User: How can an antibody grip a surface where basic side chains, greasy patches and exposed backbone sit side by side? The target is large ribosomal subunit protein bL12c: MTEKISTLIDELKTLTLLEAAELVKAIEETFDVDASAGGGVMMMSGGTTTSEENASGEEKTEFDVSLDEVPKDKKISILKIVRSLTELGLKEAKEVVENTPKVIQEGLTKSAAEEAKKVLEEAGAVVTLK
The starting antibody Fv is: VH: EVQLVQSGPELKKPGASVKVSCKASGYTFIVYLMNWVRQAPGQGLEWMGWINANTGTPTYADDFKGRFVFSLDTSVSTAYLQISSLKAEDTAVYYCERSGEISNWGQGTLVTVSS VL: DIQVTQSPSSLSASVGDRVTITCITSTDEDSLINWYQQKPGKVPKLLISGDFELQPGVPSRFSGSGSGTDFTLTISSLQPEDVATYYCLQLGDSTLTFGQGTKVEIK

Co-folded model of the target and the binder:
Amino acid sequence: MTEKISTLIDELKTLTLLEAAELVKAIEETFDVDASAGGGVMMMSGGTTTSEENASGEEKTEFDVSLDEVPKDKKISILKIVRSLTELGLKEAKEVVENTPKVIQEGLTKSAAEEAKKVLEEAGAVVTLK
Amino acid sequence: EVQLVQSGPELKKPGASVKVSCKASGYTFIVYLMNWVRQAPGQGLEWMGWINANTGTPTYADDFKGRFVFSLDTSVSTAYLQISSLKAEDTAVYYCERSGEISNWGQGTLVTVSS
Amino acid sequence: DIQVTQSPSSLSASVGDRVTITCITSTDEDSLINWYQQKPGKVPKLLISGDFELQPGVPSRFSGSGSGTDFTLTISSLQPEDVATYYCLQLGDSTLTFGQGTKVEIK
């Protein structure tokens, strides 16, 4: 049983993201279950996902938050958030907001990067995790 | 819900040291700067500085460069303020504060320095 | 050093009065200002953020205005529960600076 599990794990390590998504779908069809139900750790598979995300098959452990677009009417709102997330001074934060795209945080965990992205997007920014 | 829970009141003699803790919950600790604010009895608020919870890099206001040290333990989502060589004028309530779309304050820690 | 001057340092007004509190910064460029309320024996509470956005749960009688170096907190109709000390915080380039505070009382 342990050797069988180890073999399965080794084969799973060789899958691309597309192959993993196909496997999840096949498992759901074979066992009549929803593997994504209840917020599993898998990437959301409800829409089309490009293969460029995590193409290496290794899970990224550090993420950068890039501020890609700031609408003119939301600059001050987004500036406030940038000031709460970073140690940037007021002048530097104004420059970042006005000269997008710009990386504003580096080396975050996935959950931290997603929280930072969420609060910036709720204020109207376009944000990418790298 | 975001909460900042600070350590209890301290009574110290001049020349001693104190370490105030601020335990955070309800958000991802390393995402937001943590501010420290002082309020002496009957006085206004003074911004002491912040610490970047991701990098551990502190920034101090000019009046707080020296005896005041900010630090973190990210494994328990806790920020610390250490004050060395305590003086009577260090008697104050010390607050931690997380800014963002919603500002959250700790309940304050009274440090009393008395001969 | 950046200086932030609030005026008045204290005021006394009747219920229903319009109250204004002014915050002037020493910088030569536009500032962002947060406004805080501290009721006696309580922790400070953010009322208005630097884009004049009213924080959740803050009554609509509170408003912020201003630009450049001059900023105003207005209470359109003072209520008994508004007895507090009010602080502006200037969001400066590399430091944050509180004003001295304005104590508001009811006559």

Expert: It has to serve the target's helical Lys80 and Arg83, a loop around Glu87, and hydrophobic residues such as Ile76 and Leu90. Every structure and binding effect here is computed, not measured. Numbering is sequential along each chain. Binder residues are marked heavy or light; unmarked ones are the target's.

User: True or false: light G50Q with light D51E would outperform the start.

Expert: False, it is predicted to underperform. In CDR-L2, light Asp51 hydrogen-bonds to Ser77 and forms a salt bridge with Lys80. The longer glutamate keeps only its packing on Ile76, and the new contacts of light Gln50 with Lys80 apparently don't compensate.

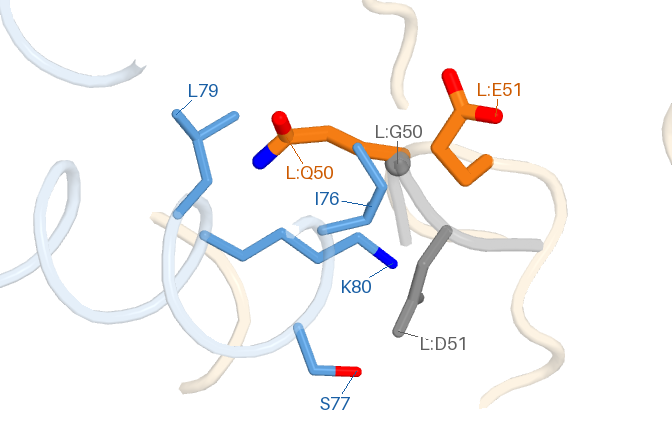
Light D51E and G50Q near Ile76, Ser77 and Lys80, with old side chains gray, new ones orange and target residues blue. Here and below, any dashes link polar atoms that lie close in one sampled model; the discussion ignores those that don't recur across predictions.

User: Should I prioritize light D51E, L91I and G92F?

Expert: No particular reason; predicted binding is about unchanged. Light Glu51 sheds the same bonds, and light Phe92 loses a backbone hydrogen bond to Arg83. New bonds from light Gly50 to Lys80 and light Asp93 to Arg83 may offset that. The start remains the running best.

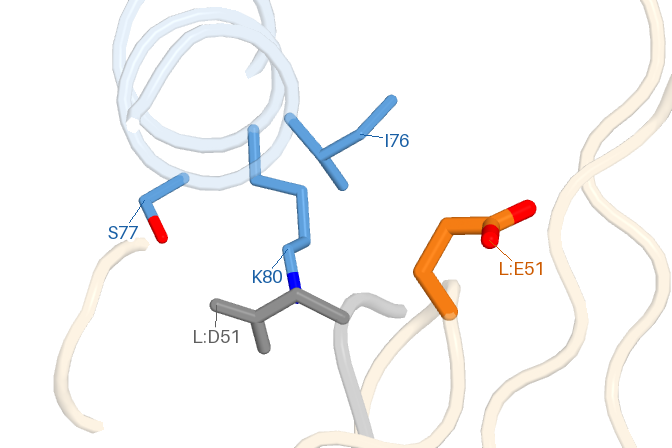
Light D51E beside Ile76, Ser77 and Lys80.

User: Were the binder to carry heavy T28I and L33N, how would it fare?

Expert: Better, by prediction, so both carry forward. In CDR-H1, heavy Ile28 trades hydrogen bonds to Glu115 for packing on Ser111, Ala112 and Glu115. Heavy Asn33 keeps leucine's backbone bond with Ser84 and adds hydrogen bonds to the backbone of Arg83, Ser84 and Thr86. A small amide plausibly suits this exposed helix end, though either edit could be responsible.

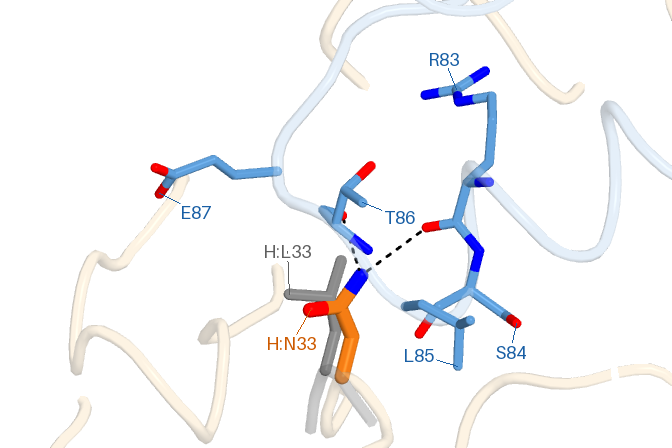
Heavy L33N beside the stretch from Arg83 to Glu87.

User: Are heavy N54R and light E53I going to weaken binding?

Expert: Yes, the prediction is far worse, with no reliable binding arrangement. Heavy Asn54 packs on Leu108 and light Glu53 only grazes Lys80, so their contacts don't explain so large a drop.

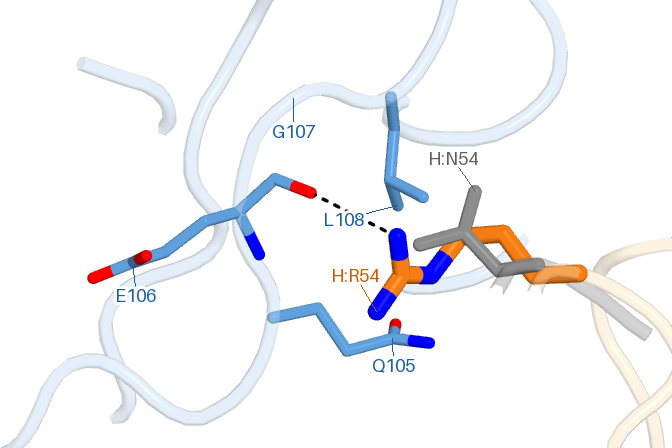
Heavy N54R near Gln105, Glu106, Gly107 and Leu108.

User: I'm worried light L32I, D51N and D93Y might wreck binding. Should I be?

Expert: Binding is predicted to worsen. Light Ile32 shifts from Ile76 to Leu79 and Leu90. Neutral light Asn51 loses the Lys80 salt bridge and Ser77 bond, while light Tyr93 loses aspartate's side-chain bonds to the backbone of Leu90 and Lys91. Removing two carboxylates from this basic face is a plausible cause.

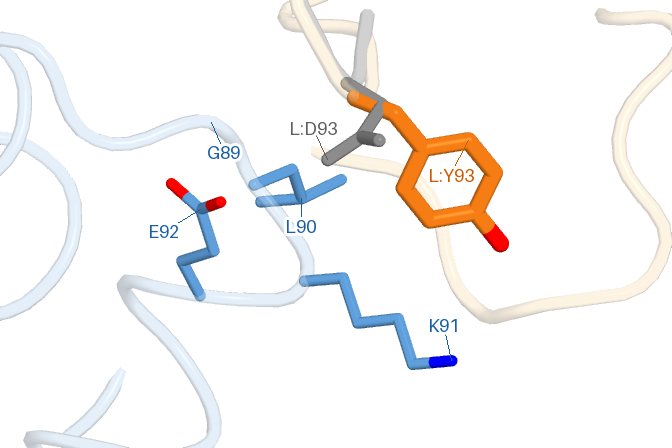
Light D93Y beside Gly89, Leu90, Lys91 and Glu92.

User: True or false: heavy S99T with light S49W would beat the running best.

Expert: True in the predictions, and both are kept. At this framework position, light Ser49 reaches only Lys80, whereas tryptophan covers Ile76, Leu79, Lys80 and Arg83. Its broad ring probably suits the aliphatic parts of those side chains. Heavy Thr99 in CDR-H3 goes from packing on Ser84 to a backbone bond with it, and packs on Lys80.

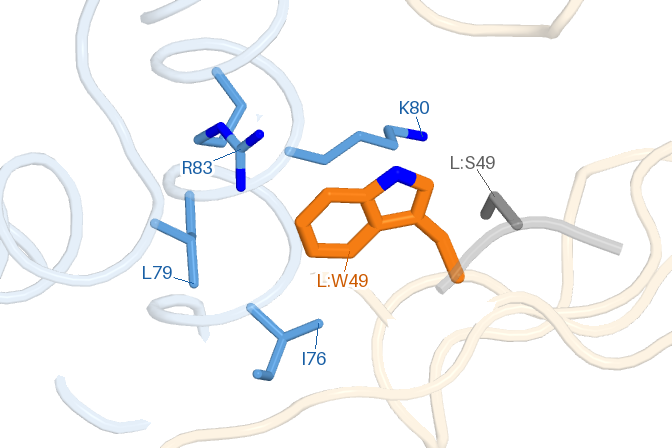
Light S49W against Ile76, Leu79, Lys80 and Arg83.

User: Should I prioritize heavy E101W with light D93Y?

Expert: No, predicted binding falls sharply, and no dependable complex emerges. The edits replace heavy Glu101, whose backbone bonds to Lys80, and light Asp93, which holds the backbone of Leu90 and Lys91. Two large rings may not fit.

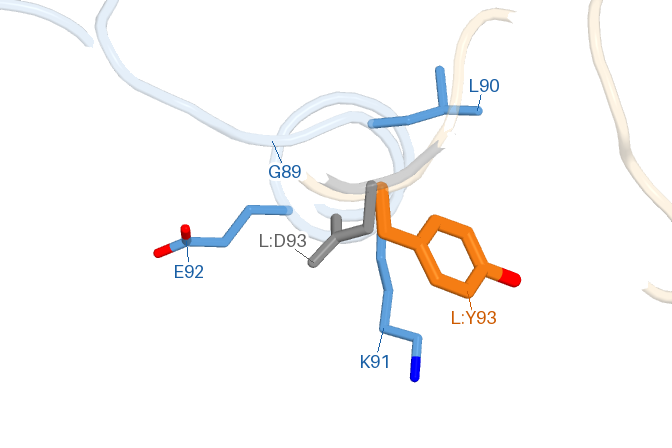
Light D93Y near Gly89 to Glu92, with the variant laid onto the earlier design's pose.

User: How would heavy G100Q with light L91M and G92W fare?

Expert: Far worse, as modelled. Heavy Gln100 gains a backbone bond to Lys80, but light Met91 stays marginal and light Trp92 finds no lasting contact. Heavy Thr99 loses its Ser84 bond and light Asp93 its Lys91 bond, suggesting that the added bulk displaces neighbors.

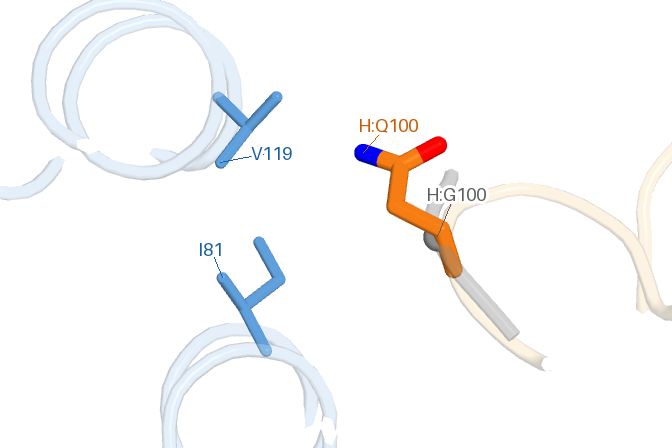
Heavy G100Q near Ile81 and Val119.

User: Is heavy E101W with light L32R going to bind worse?

Expert: Yes, far worse by prediction, with no trustworthy placement. Light Leu32 packs on Ile76, Leu90 and Lys94, an unpromising place for a positive charge. Heavy Trp101 has now featured in two collapses, though never alone.

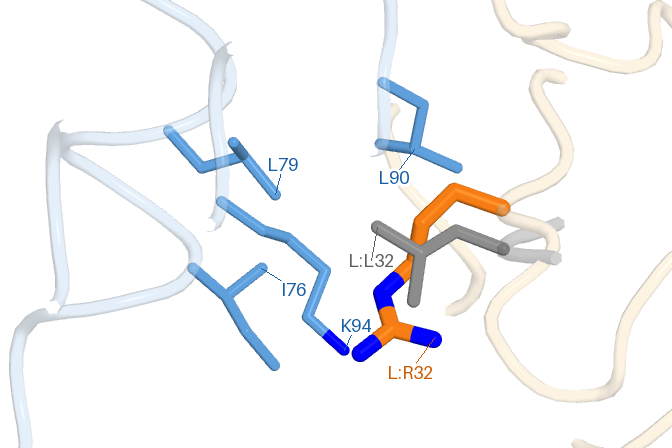
Light L32R among Ile76, Leu79, Leu90 and Lys94.

User: Should I worry about heavy N33L and N52S with light L32Y?

Expert: Yes, binding is predicted to weaken. Heavy Leu33 cannot make asparagine's side-chain bonds, and heavy Ser52 swaps a bond to the Leu85 backbone for one to Glu87. Light Tyr32 adds packing on Leu79, seemingly too little in return.

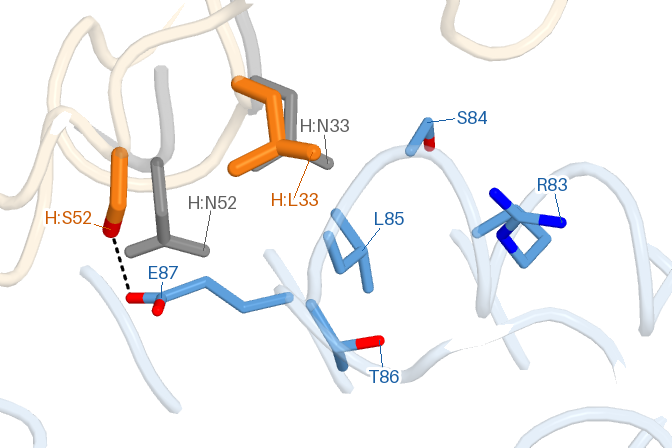
Heavy N33L and N52S beside Arg83 to Glu87.

User: True or false: light W49Y, G50L and G92R would outperform the running best.

Expert: False, the prediction is far worse and the complex uncertain. The well-packed light Trp49 shrinks while two glycines close to the target grow. Crowding is possible, as is repulsion between light Arg92 and Arg83.

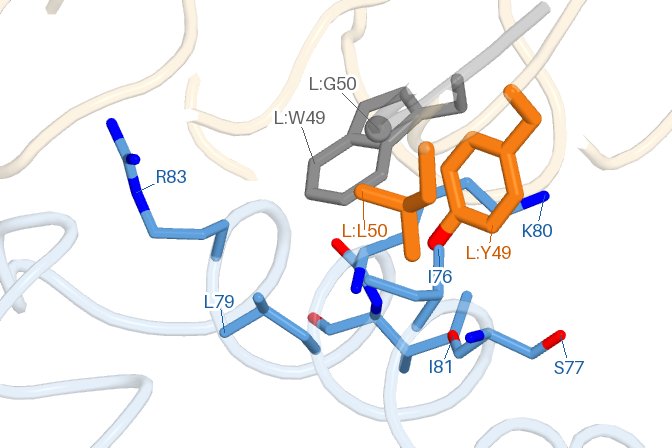
Light W49Y and G50L near Ile76, Leu79, Lys80 and Arg83, with the variant laid onto the earlier design's pose.

User: Should I prioritize heavy N33L with light W49S?

Expert: No, predicted binding falls. These reversions remove the side-chain bonds of heavy Asn33 and shrink the footprint of light Trp49 to Lys80 alone. That supports the pair's value without separating their shares.

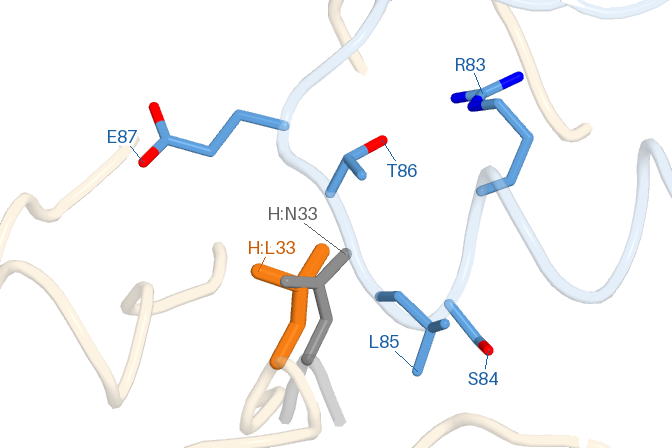
Heavy N33L beside Arg83, Ser84 and Thr86.

User: Were the binder to carry light S31L, E53T and Q55I, how would it fare?

Expert: It is expected to do worse. Light Thr53 has only a hydrogen bond to Lys80 where glutamate has a salt bridge, light Ile55 loses glutamine's bond to that lysine, and light Leu31 merely brushes Leu90. Lys80 seems to benefit from polar partners around its charged tip.

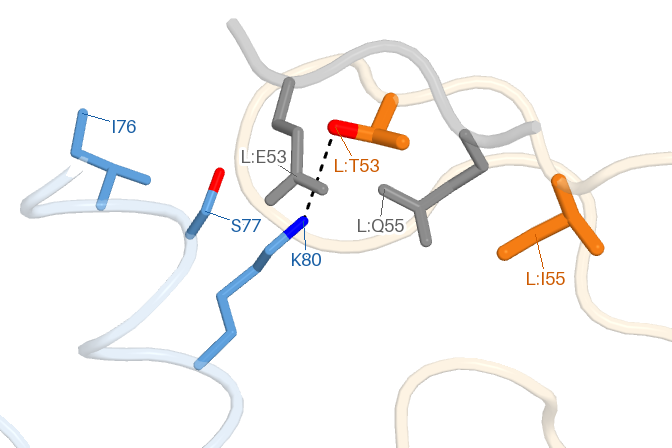
Light E53T and Q55I near Ile76, Ser77 and Lys80.

User: Is heavy N33Y with light G92P going to bind worse?

Expert: Yes, far worse in the model, which settles on no credible complex. Tyrosine replaces the compact hydrogen-bonding amide of heavy Asn33, and proline restricts the CDR-L3 backbone near Arg83. Either could be disruptive.

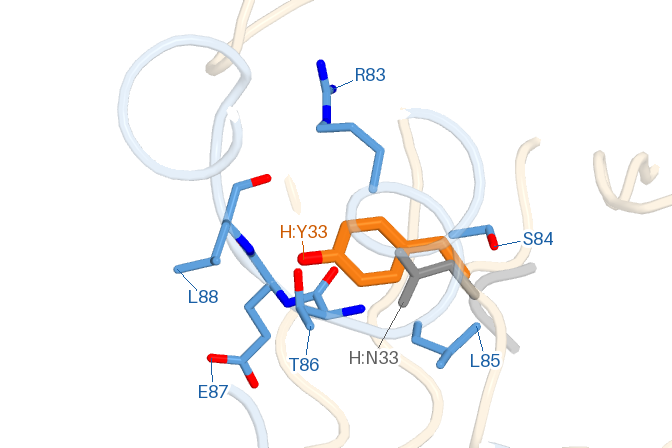
Heavy N33Y near Arg83 to Leu88, with the variant laid onto the earlier design's pose.

User: I'm worried about heavy I30E and E101L with light L91E. Should I be?

Expert: No, they are predicted to enhance binding, and all three join the running best. Heavy Glu101 sits near the like-charged Glu122; leucine removes that pairing, keeps the backbone bond to Lys80 and packs on Val119, Glu122 and Ala123. Light Leu91 hardly reaches Leu90, whereas glutamate packs on it and forms a salt bridge with Arg83. Heavy Glu30 touches Ala112 as isoleucine does. Better charge matching is a likely explanation, though no edit is isolated.

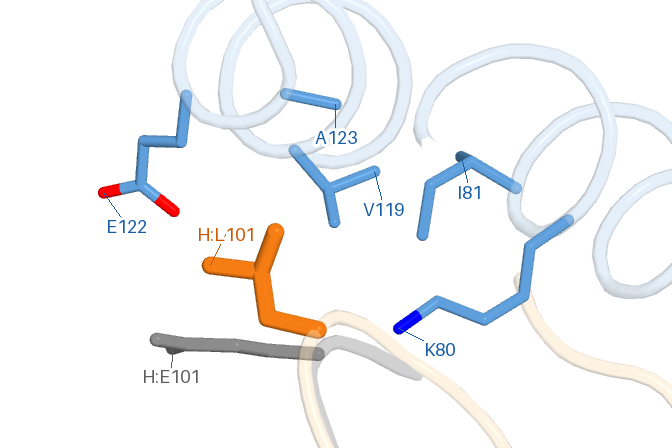
Heavy E101L among Lys80, Ile81, Val119, Glu122 and Ala123.

User: True or false: heavy Y27W with heavy N33Y would outperform the running best.

Expert: False, it is predicted to do far worse. Heavy Trp27, like the tyrosine before it, only skims Glu115. Heavy Tyr33 bonds to the backbone of Thr86 and Glu87 but loses asparagine's side-chain bonds to Arg83 and Ser84. Heavy Val31 loses Ala116 and heavy Tyr32 loses Glu115, so the larger rings may push CDR-H1 out of place.

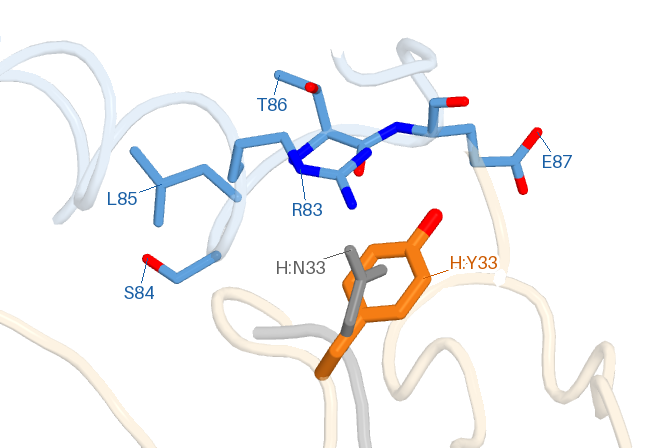
Heavy N33Y beside Arg83 to Glu87.

User: Which design is best overall, and what does this target want?

Expert: The best carries heavy T28I, I30E, L33N, S99T and E101L with light S49W and L91E. It is predicted to bind far better than the start, with a confidently modelled interface: VH: EVQLVQSGPELKKPGASVKVSCKASGYIFEVYNMNWVRQAPGQGLEWMGWINANTGTPTYADDFKGRFVFSLDTSVSTAYLQISSLKAEDTAVYYCERTGLISNWGQGTLVTVSS VL: DIQVTQSPSSLSASVGDRVTITCITSTDEDSLINWYQQKPGKVPKLLIWGDFELQPGVPSRFSGSGSGTDFTLTISSLQPEDVATYYCLQEGDSTLTFGQGTKVEIK

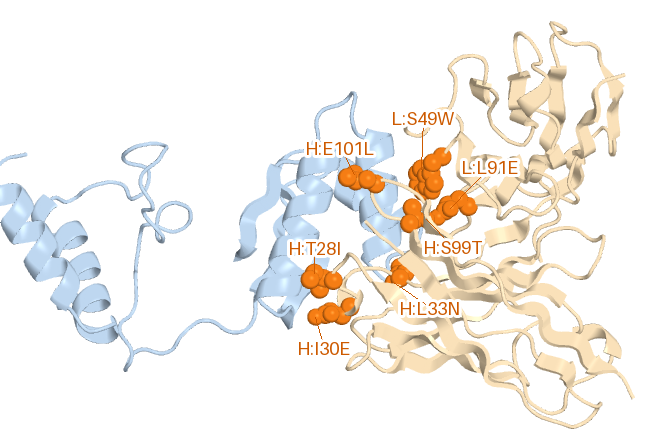
The final complex, with the target pale blue, the binder pale orange and side chains that differ from the start as orange spheres.

The predictions favor small polar residues facing exposed backbone: heavy Asn33 at Arg83, Ser84 and Thr86, and light Asp93 at Leu90 and Lys91. They favor nonpolar cover from light Trp49 over Ile76, Leu79 and Lys80, light Leu32 on Leu90, heavy Ile28 on Ala112, and heavy Leu101 by Val119 and Ala123. Arg83 suits the acidic light Glu91, while Lys80 suits packing from heavy Thr99 and a polar partner such as light Gln55.

They disfavor stripping polar partners from Lys80, and variants with leucine or tyrosine at heavy 33, tryptophan at heavy 101 or arginine at light 32. No replacement of light Gly92 comes with a gain. Because the edits come in groups, each single-position preference remains an inference.